Biochemist: What are the two sequences?

Structural biologist: The target is small ribosomal subunit protein uS9: MAENQYYGTGRRKSSAARVFIKPGNGKIVINQRSLEQYFGRETARMVVRQPLELVDMVEKLDLYITVKGGGISGQAGAIRHGITRALMEYDESLRGELRKAGFVTRDARQVERKKVGLRKARRRPQFSKR

The starting antibody Fv, numbered sequentially along each chain, is: VH: EVKLVESGGGLVKPGGSLKLSCAASGFSVSNYKMSWIRQTPEKRLEWVATITRWLGLTYYPDSVKGRFTISKDNARNTLYLQMSSLRSGDTALYYCTRSREGLNAMDVWGQGTTVTVSS VL: DVLMTQTPLSLPVSLGDQASISCRSSQSSQNPNLNNFLEWYLQKPGQSPKLLIYKVSNRFSGVPDRFSGSGSGTDFTLKISRVEAEDLGVYYCFQSLRSTKTFGSGTKLEIK

The two are predicted to dock like this:
Amino acid sequence: MAENQYYGTGRRKSSAARVFIKPGNGKIVINQRSLEQYFGRETARMVVRQPLELVDMVEKLDLYITVKGGGISGQAGAIRHGITRALMEYDESLRGELRKAGFVTRDARQVERKKVGLRKARRRPQFSKR
Amino acid sequence: EVKLVESGGGLVKPGGSLKLSCAASGFSVSNYKMSWIRQTPEKRLEWVATITRWLGLTYYPDSVKGRFTISKDNARNTLYLQMSSLRSGDTALYYCTRSREGLNAMDVWGQGTTVTVSS
Amino acid sequence: DVLMTQTPLSLPVSLGDQASISCRSSQSSQNPNLNNFLEWYLQKPGQSPKLLIYKVSNRFSGVPDRFSGSGSGTDFTLKISRVEAEDLGVYYCFQSLRSTKTFGSGTKLEIK
């Protein structure tokens, strides 16, 4: 198959995101809803777009995202982290720009807390309906 | 009708400054990635500046970085290029362009405005 | 910086000939989708450049089907199957790879 999807996962606090990207025209789908439908807050939508605009890929890719856990800012951060990792899988040459912006590095303290917290509350459906 | 019209070109001495304007009609500059492209007397095309749609990030080649600034005024529906520390190598016909959403290609060009840097 | 090398720089033709213009990128990428952002522009005498081809091989609206683009990796080609008088002018390839963007040197298509 010449058509490829590229994949990345992202985490922020208790939020986890799975990000699939493929060549496209700028479509962003989060949990089967558009970016504008999923995040009403403009700042969260901007966080999602940051890695894409940084590397000039916003209108070049379609993104399909699932995200769970945490609140709005945690989910937006997890998605940004997942997009960044998917972009590096798509094209490793993007790593330098993404690293300079600070999108590649995980928070070391959060990684340690996740290991402890995952043992107790991992994968609980705490993203209740809103 | 979608249209771009550049203005503000002229004759300027080396080291001088100039601000170009690009008036857009038929669409909102806030919804598109916009660029400046210049054409040298030798007919080479050179990319000069880009401003992104969502975050307004700006990009420049090394040849103009630090001397040129792209900006836009959404209320006036106008794109600008502020040029400073001008050199003879900056002599060119300056076009503004719109990149079409989905194509990521410059589908609308203005007629250009001429900048001549000469003592 | 990505350099775009066009050949030939001048292409004299007779009307009705096939014409072929080559564009080569100096930058090699591990991701073959890099070449998907390669465009061709035509500047007719006294006019602004106009978009012909985007994403390597897609004709822009209103561009005749005698124009075709192809290529992969670092090598790209624009072909004109039967040159007409309105096709005369300078052809530029353009890469919009990431935030850095580069035109080729241009190829002047002219009558013998």
């Amino acid at each position: 198959m010449a058509e490829n999807q590229y994949y990345g996962t992202g985490r922020r606090k208790s939020s986890a995101a799975r990000v699939f990207i493929k060549p496209g025209n700028g479509k962003i789908v989060i949990n089967q809803r558009s970016l504008e439908q999923y995040f009403g807050r403009e700042t969260a939508r901007m966080v999602v777009r940051q890695p894409l605009e940084l590397v000039d890929m916003v209108e070049k890719l379609d993104l399909y995202i699932t995200v769970k856990g945490g609140g709005i800012s945690g989910q937006a951060g997890a998605i940004r982290h997942g997009i960044t990792r998917a972009l590096m899988e798509y094209d490793e040459s993007l790593r330098g720009e993404l690293r300079k912006a600070g999108f590649v590095t995980r928070d070391a303290r959060q990684v340690e807390r996740k290991k402890v917290g995952l043992r107790k509350a991992r994968r609980r459906p705490q993203f209740s309906k809103r | 009708e979608v249209k771009l019209v550049e203005s503000g070109g002229g004759l300027v001495k080396p080291g001088g400054s100039l601000k170009l304007s690009c008036a857009a009609s038929g669409f909102s500059v806030s919804n598109y990635k916009m660029s400046w492209i210049r054409q040298t007397p030798e007919k080479r095309l050179e990319w000069v500046a880009t401003i992104t749609r969502w975050l307004g990030l700006t990009y420049y080649p090394d040849s103009v970085k630090g001397r040129f600034t792209i900006s836009k005024d959404n209320a006036r529906n106008t794109l600008y290029l502020q040029m400073s520390s001008l050199r003879s190598g900056d002599t060119a016909l300056y076009y503004c362009t719109r990149s079409r959403e989905g194509l990521n290609a410059m589908d609308v060009w203005g007629q250009g405005t001429t900048v001549t840097v000469s003592s | 910086d990505v350099l775009m090398t066009q050949t030939p720089l001048s292409l004299p033709v007779s009307l009705g000939d096939q014409a072929s213009i080559s564009c080569r990128s100096s930058q090699s990428s591990q991701n073959p989708n890099l070449n998907n952002f390669l465009e061709w522009y035509l500047q007719k005498p006294g006019q602004s450049p106009k978009l012909l081809i985007y994403k390597v091989s897609n004709r822009f609206s209103g561009v005749p089907d005698r124009f075709s683009g192809s290529g992969s990796g670092t090598d790209f080609t624009l072909k004109i199957s039967r040159v007409e008088a309105e096709d005369l002018g300078v052809y530029y390839c353009f890469q919009s790879l990431r935030s850095t963007k580069t035109f080729g040197s241009g190829t002047k298509l002219e009558i013998k």

Biochemist: Where is the site?

Structural biologist: It spans the target's helical stretch from M46 to V55, the loop from D56 to K60, and a patch from Y90 to E97. Residues I name without a chain are the target's. All structures and outcomes here are model predictions, untested by experiment.

Biochemist: What does heavy-chain G102L with light-chain R98V do?

Structural biologist: It is expected to hurt badly. The CDR-H3 glycine only grazes N25 and E59, while the CDR-L3 arginine salt-bridges D91, hydrogen-bonds S93 and rests against L94. Valine cannot make those polar bonds, but the mutant has no reliable placement, so the cause is uncertain.

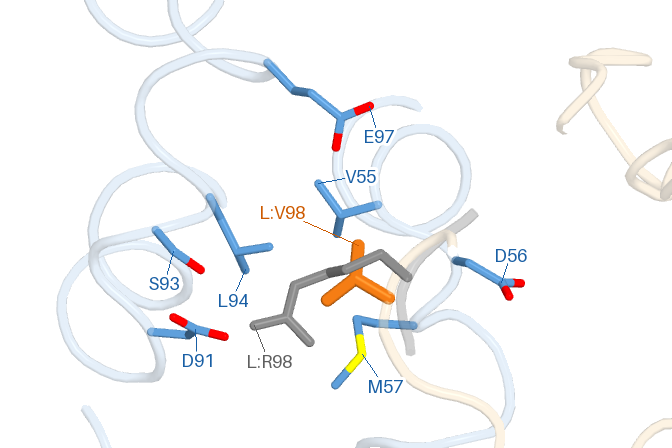
Light-chain R98V near target D91, S93 and L94, with the old side chain gray, the new one orange and target residues blue. Each close-up shows one of several predicted models, with close polar atoms joined by dashes; the text follows the consensus of the predictions, so the two can differ.

Biochemist: And light-chain S99E?

Structural biologist: Expect it to hurt a great deal. This CDR-L3 serine just brushes D56, whereas glutamate sits close to E97, probably repelling it. Heavy-chain R53 also loses its backbone hydrogen bond to E53.

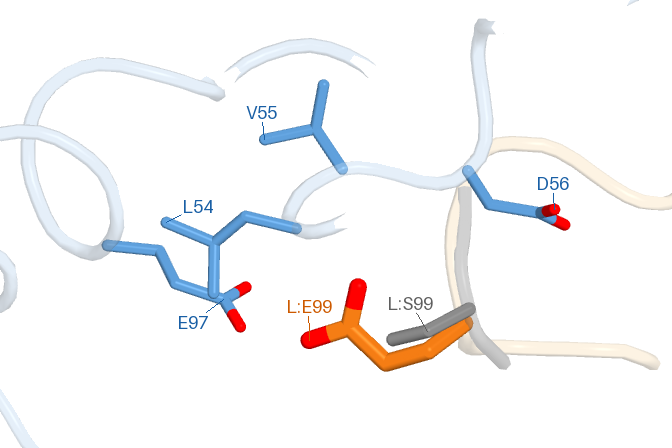
Light-chain S99E with target D56 and E97.

Biochemist: How about heavy-chain L55Y with light-chain L34H?

Structural biologist: Little change is expected. In CDR-H2, tyrosine keeps leucine's contacts with M46 and E53, trading Q50 for R49, so a ring seems to fit. In CDR-L1, histidine gives up only a faint touch on D91.

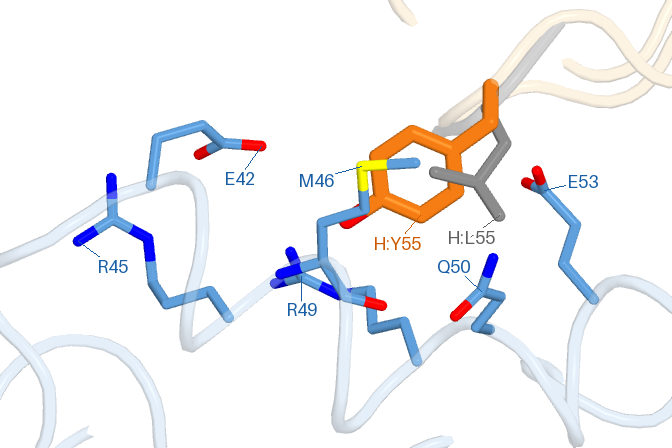
Heavy-chain L55Y with target M46, R49, Q50 and E53.

Biochemist: What about heavy-chain E101P with light-chain S99R?

Structural biologist: That is expected to help, and both edits enter the running best. Proline removes a CDR-H3 negative charge beside E59. Arginine reaches much further than serine, salt-bridging E97, lying against V55 and hydrogen-bonding the L54 backbone. Both plausibly suit this acidic surface, though their contributions can't be separated.

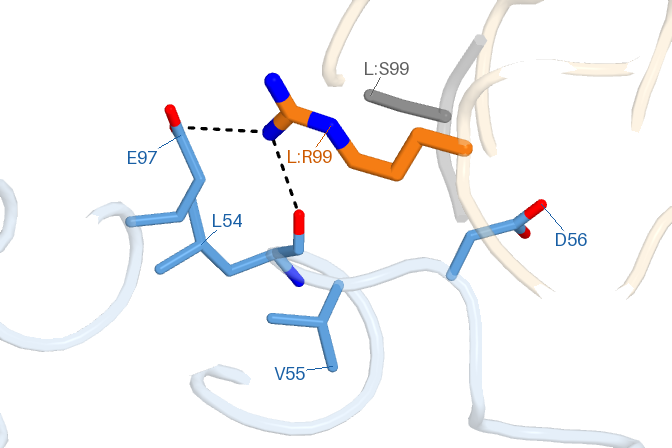
Light-chain S99R with target L54, V55 and E97.

Biochemist: How does light-chain S96W/L97I fare?

Structural biologist: It is expected to hurt. Both original CDR-L3 residues hydrogen-bond K60 through their backbones. Tryptophan keeps its bond and adds another to D56, but isoleucine scarcely reaches K60. Heavy-chain N104 loses K60, and light-chain N31 and K55 lose bonds to the Y90 and G24 backbones. Those losses may outweigh the gain.

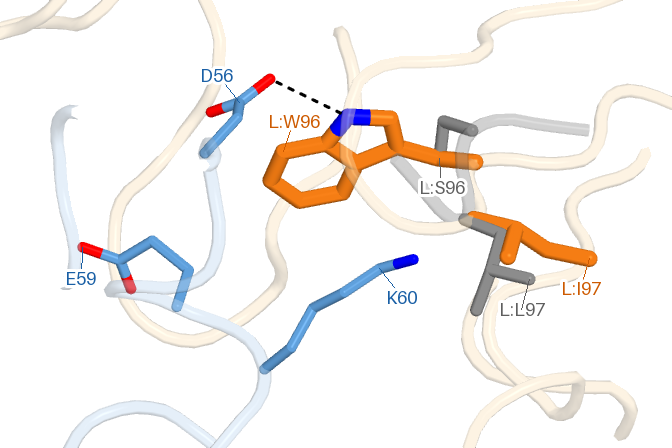
Light-chain S96W/L97I with target D56, E59 and K60.

Biochemist: And heavy-chain R53T/P101A?

Structural biologist: This mutant is expected to hurt severely. Threonine preserves arginine's backbone bond to E53, and alanine grazes V58 instead of E59. However, the antibody shifts, and heavy-chain K33 loses its salt bridge to D56. Losing a positive charge or proline's rigidity could be responsible.

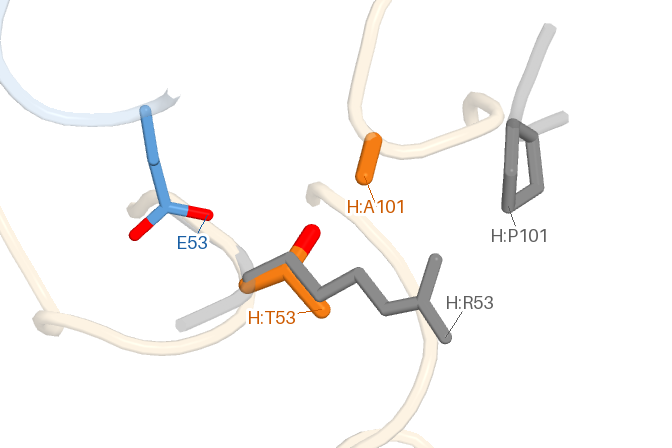
Heavy-chain R53T/P101A with target E53, the old binder overlaid on the new pose.

Biochemist: What happens with heavy-chain W54I/Y59E?

Structural biologist: The pair is expected to hurt greatly. Isoleucine retains tryptophan's contacts with R49 and E53 and adds M46. Glutamate makes no lasting contact, whereas tyrosine hydrogen-bonds the E53 backbone and covers L54 and D56. Putting an acid near those acids is the likelier culprit, though neither edit appears alone.

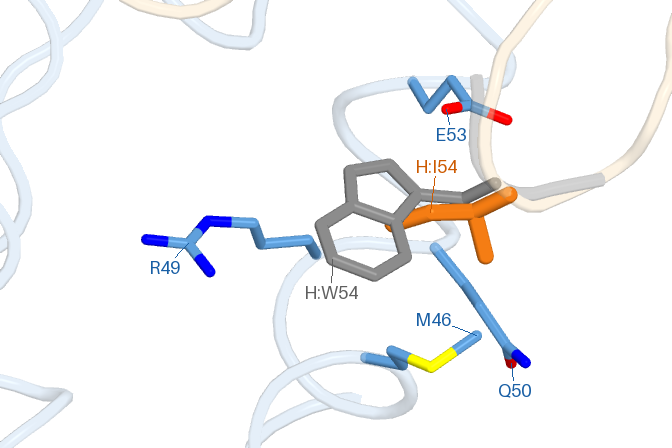
Heavy-chain W54I with target M46, R49 and E53, the old binder overlaid on the new pose.

Biochemist: And light-chain N31I/R98H?

Structural biologist: Those edits are expected to hurt heavily. The CDR-L1 asparagine lies against Y90 and bonds to its backbone, while arginine engages S93 and L94. Neither replacement holds onto the target, perhaps because isoleucine's side chain cannot hydrogen-bond and histidine is too short.

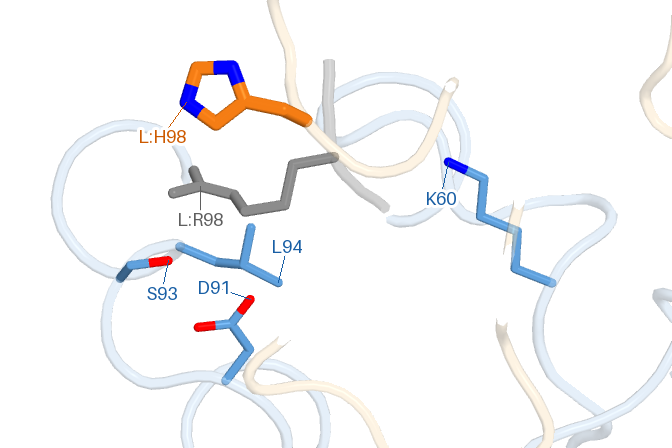
Light-chain R98H with target D91, S93 and L94.

Biochemist: What does light-chain P32K do?

Structural biologist: It should make no real difference. Neither proline nor lysine at this CDR-L1 position contacts the target consistently, so the charge has no evident partner.

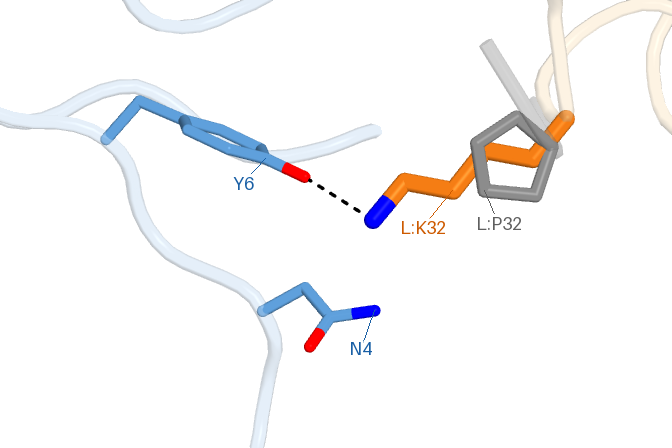
Light-chain P32K with target N4 and Y6.

Biochemist: How about heavy-chain T52S with light-chain L97Y?

Structural biologist: Together they are expected to help, and both join the running best. In CDR-H2, serine keeps threonine's hydrogen bond to E53 with less packing. Tyrosine exchanges leucine's backbone bond to K60 for packing against M57 and a hydrogen bond to D91. A ring with a hydroxyl seems suited to that mixed surface, although the credit may be shared.

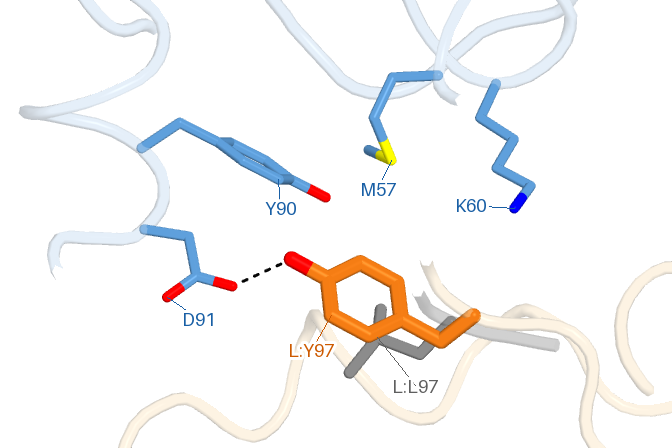
Light-chain L97Y with target M57, K60 and D91.

Biochemist: And heavy-chain L55V with light-chain F37M?

Structural biologist: That combination is expected to hurt sharply. Methionine stays against K60, as the CDR-L1 phenylalanine does. But the antibody moves, and valine meets the target's A101 instead of M46, Q50 and E53. It may be too short for leucine's place, though methionine could contribute.

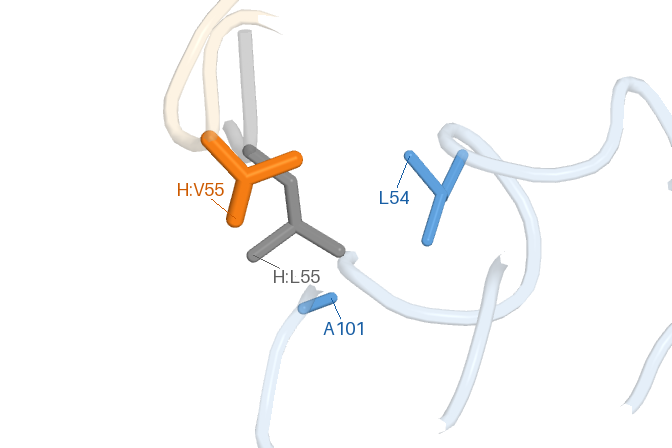
Heavy-chain L55V with target L54 and A101, the old binder overlaid on the new pose.

Biochemist: What about light-chain P32K on the present running best?

Structural biologist: Again, the expected effect is neutral. Lysine, like proline, finds no stable partner, and light-chain N31 loses its bond to the Y90 backbone without apparent cost.

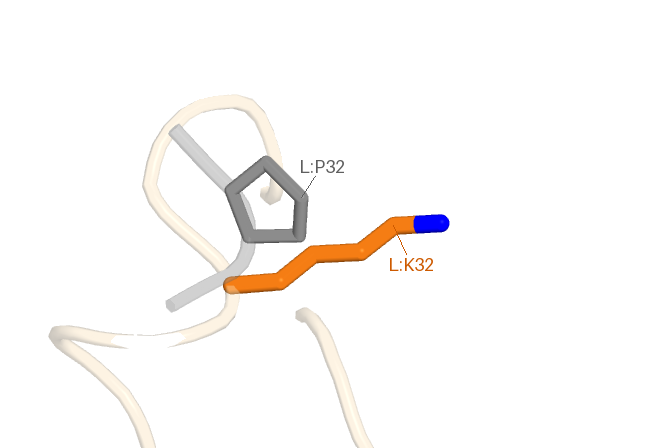
Light-chain P32K, with no target residue near enough to draw.

Biochemist: How does heavy-chain L55K with light-chain N33M fare?

Structural biologist: It is expected to hurt a lot. Leucine sits against M46, Q50 and E53, while the CDR-L1 asparagine only skims N4, Y6 and Y90. Lysine may suit that partly nonpolar spot poorly, but without a dependable pose the contacts can't explain the result.

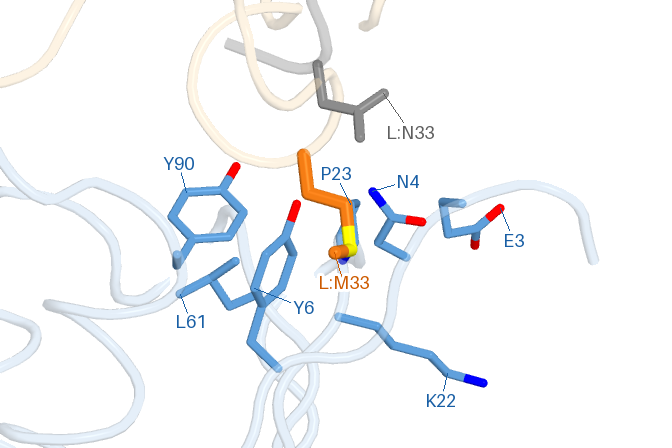
Light-chain N33M near target N4, Y6 and Y90, the mutant overlaid on the earlier design's pose.

Biochemist: And heavy-chain N104D?

Structural biologist: This edit is expected to help, giving a new running best. Aspartate keeps the CDR-H3 asparagine's packing against E59 and K60 and adds a salt bridge to K60. That apparently outweighs having D56 nearby and losing the backbone bond from light-chain S96 to K60.

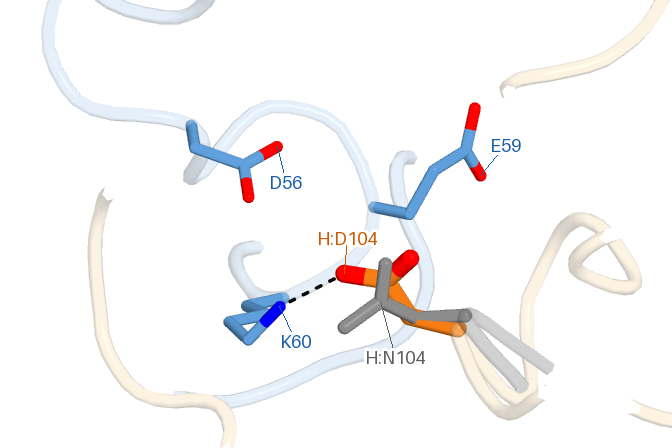
Heavy-chain N104D with target D56, E59 and K60.

Biochemist: Which design is best overall?

Structural biologist: The one carrying heavy-chain T52S/E101P/N104D and light-chain L97Y/S99R. It is predicted to be far better than the start, with a confidently modelled interface: VH: EVKLVESGGGLVKPGGSLKLSCAASGFSVSNYKMSWIRQTPEKRLEWVATISRWLGLTYYPDSVKGRFTISKDNARNTLYLQMSSLRSGDTALYYCTRSRPGLDAMDVWGQGTTVTVSS VL: DVLMTQTPLSLPVSLGDQASISCRSSQSSQNPNLNNFLEWYLQKPGQSPKLLIYKVSNRFSGVPDRFSGSGSGTDFTLKISRVEAEDLGVYYCFQSYRRTKTFGSGTKLEIK

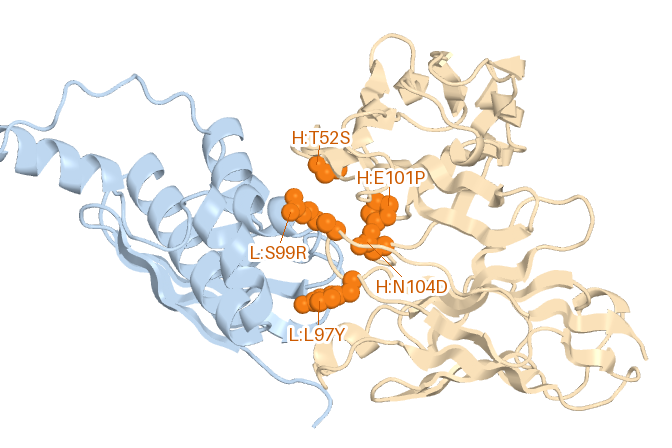
The final complex, with the target pale blue, the binder pale orange and the changed side chains as orange spheres.

Biochemist: So what does this target want?

Structural biologist: The predictions favor positive charges facing its acids: heavy-chain K33 and light-chain K101 at D56, heavy-chain R53 at E59, and light-chain R98 and R99 at E97. K60 offers a place for an acid, heavy-chain D104.

Around E53, they favor a small hydroxyl at heavy-chain 52, backbone hydrogen bonds from heavy-chain 53 to 55, leucine or tyrosine at heavy-chain 55 against M46, and tyrosine at heavy-chain 59. Light-chain Y97 suits the surface formed by M57, Y90 and D91.

The clearest thing to avoid is an acid at light-chain 99. Paired edits also argue, less firmly, against acids at heavy-chain 59 or 101, valine or lysine at heavy-chain 55, and shortening the arginines at heavy-chain 53 or light-chain 98.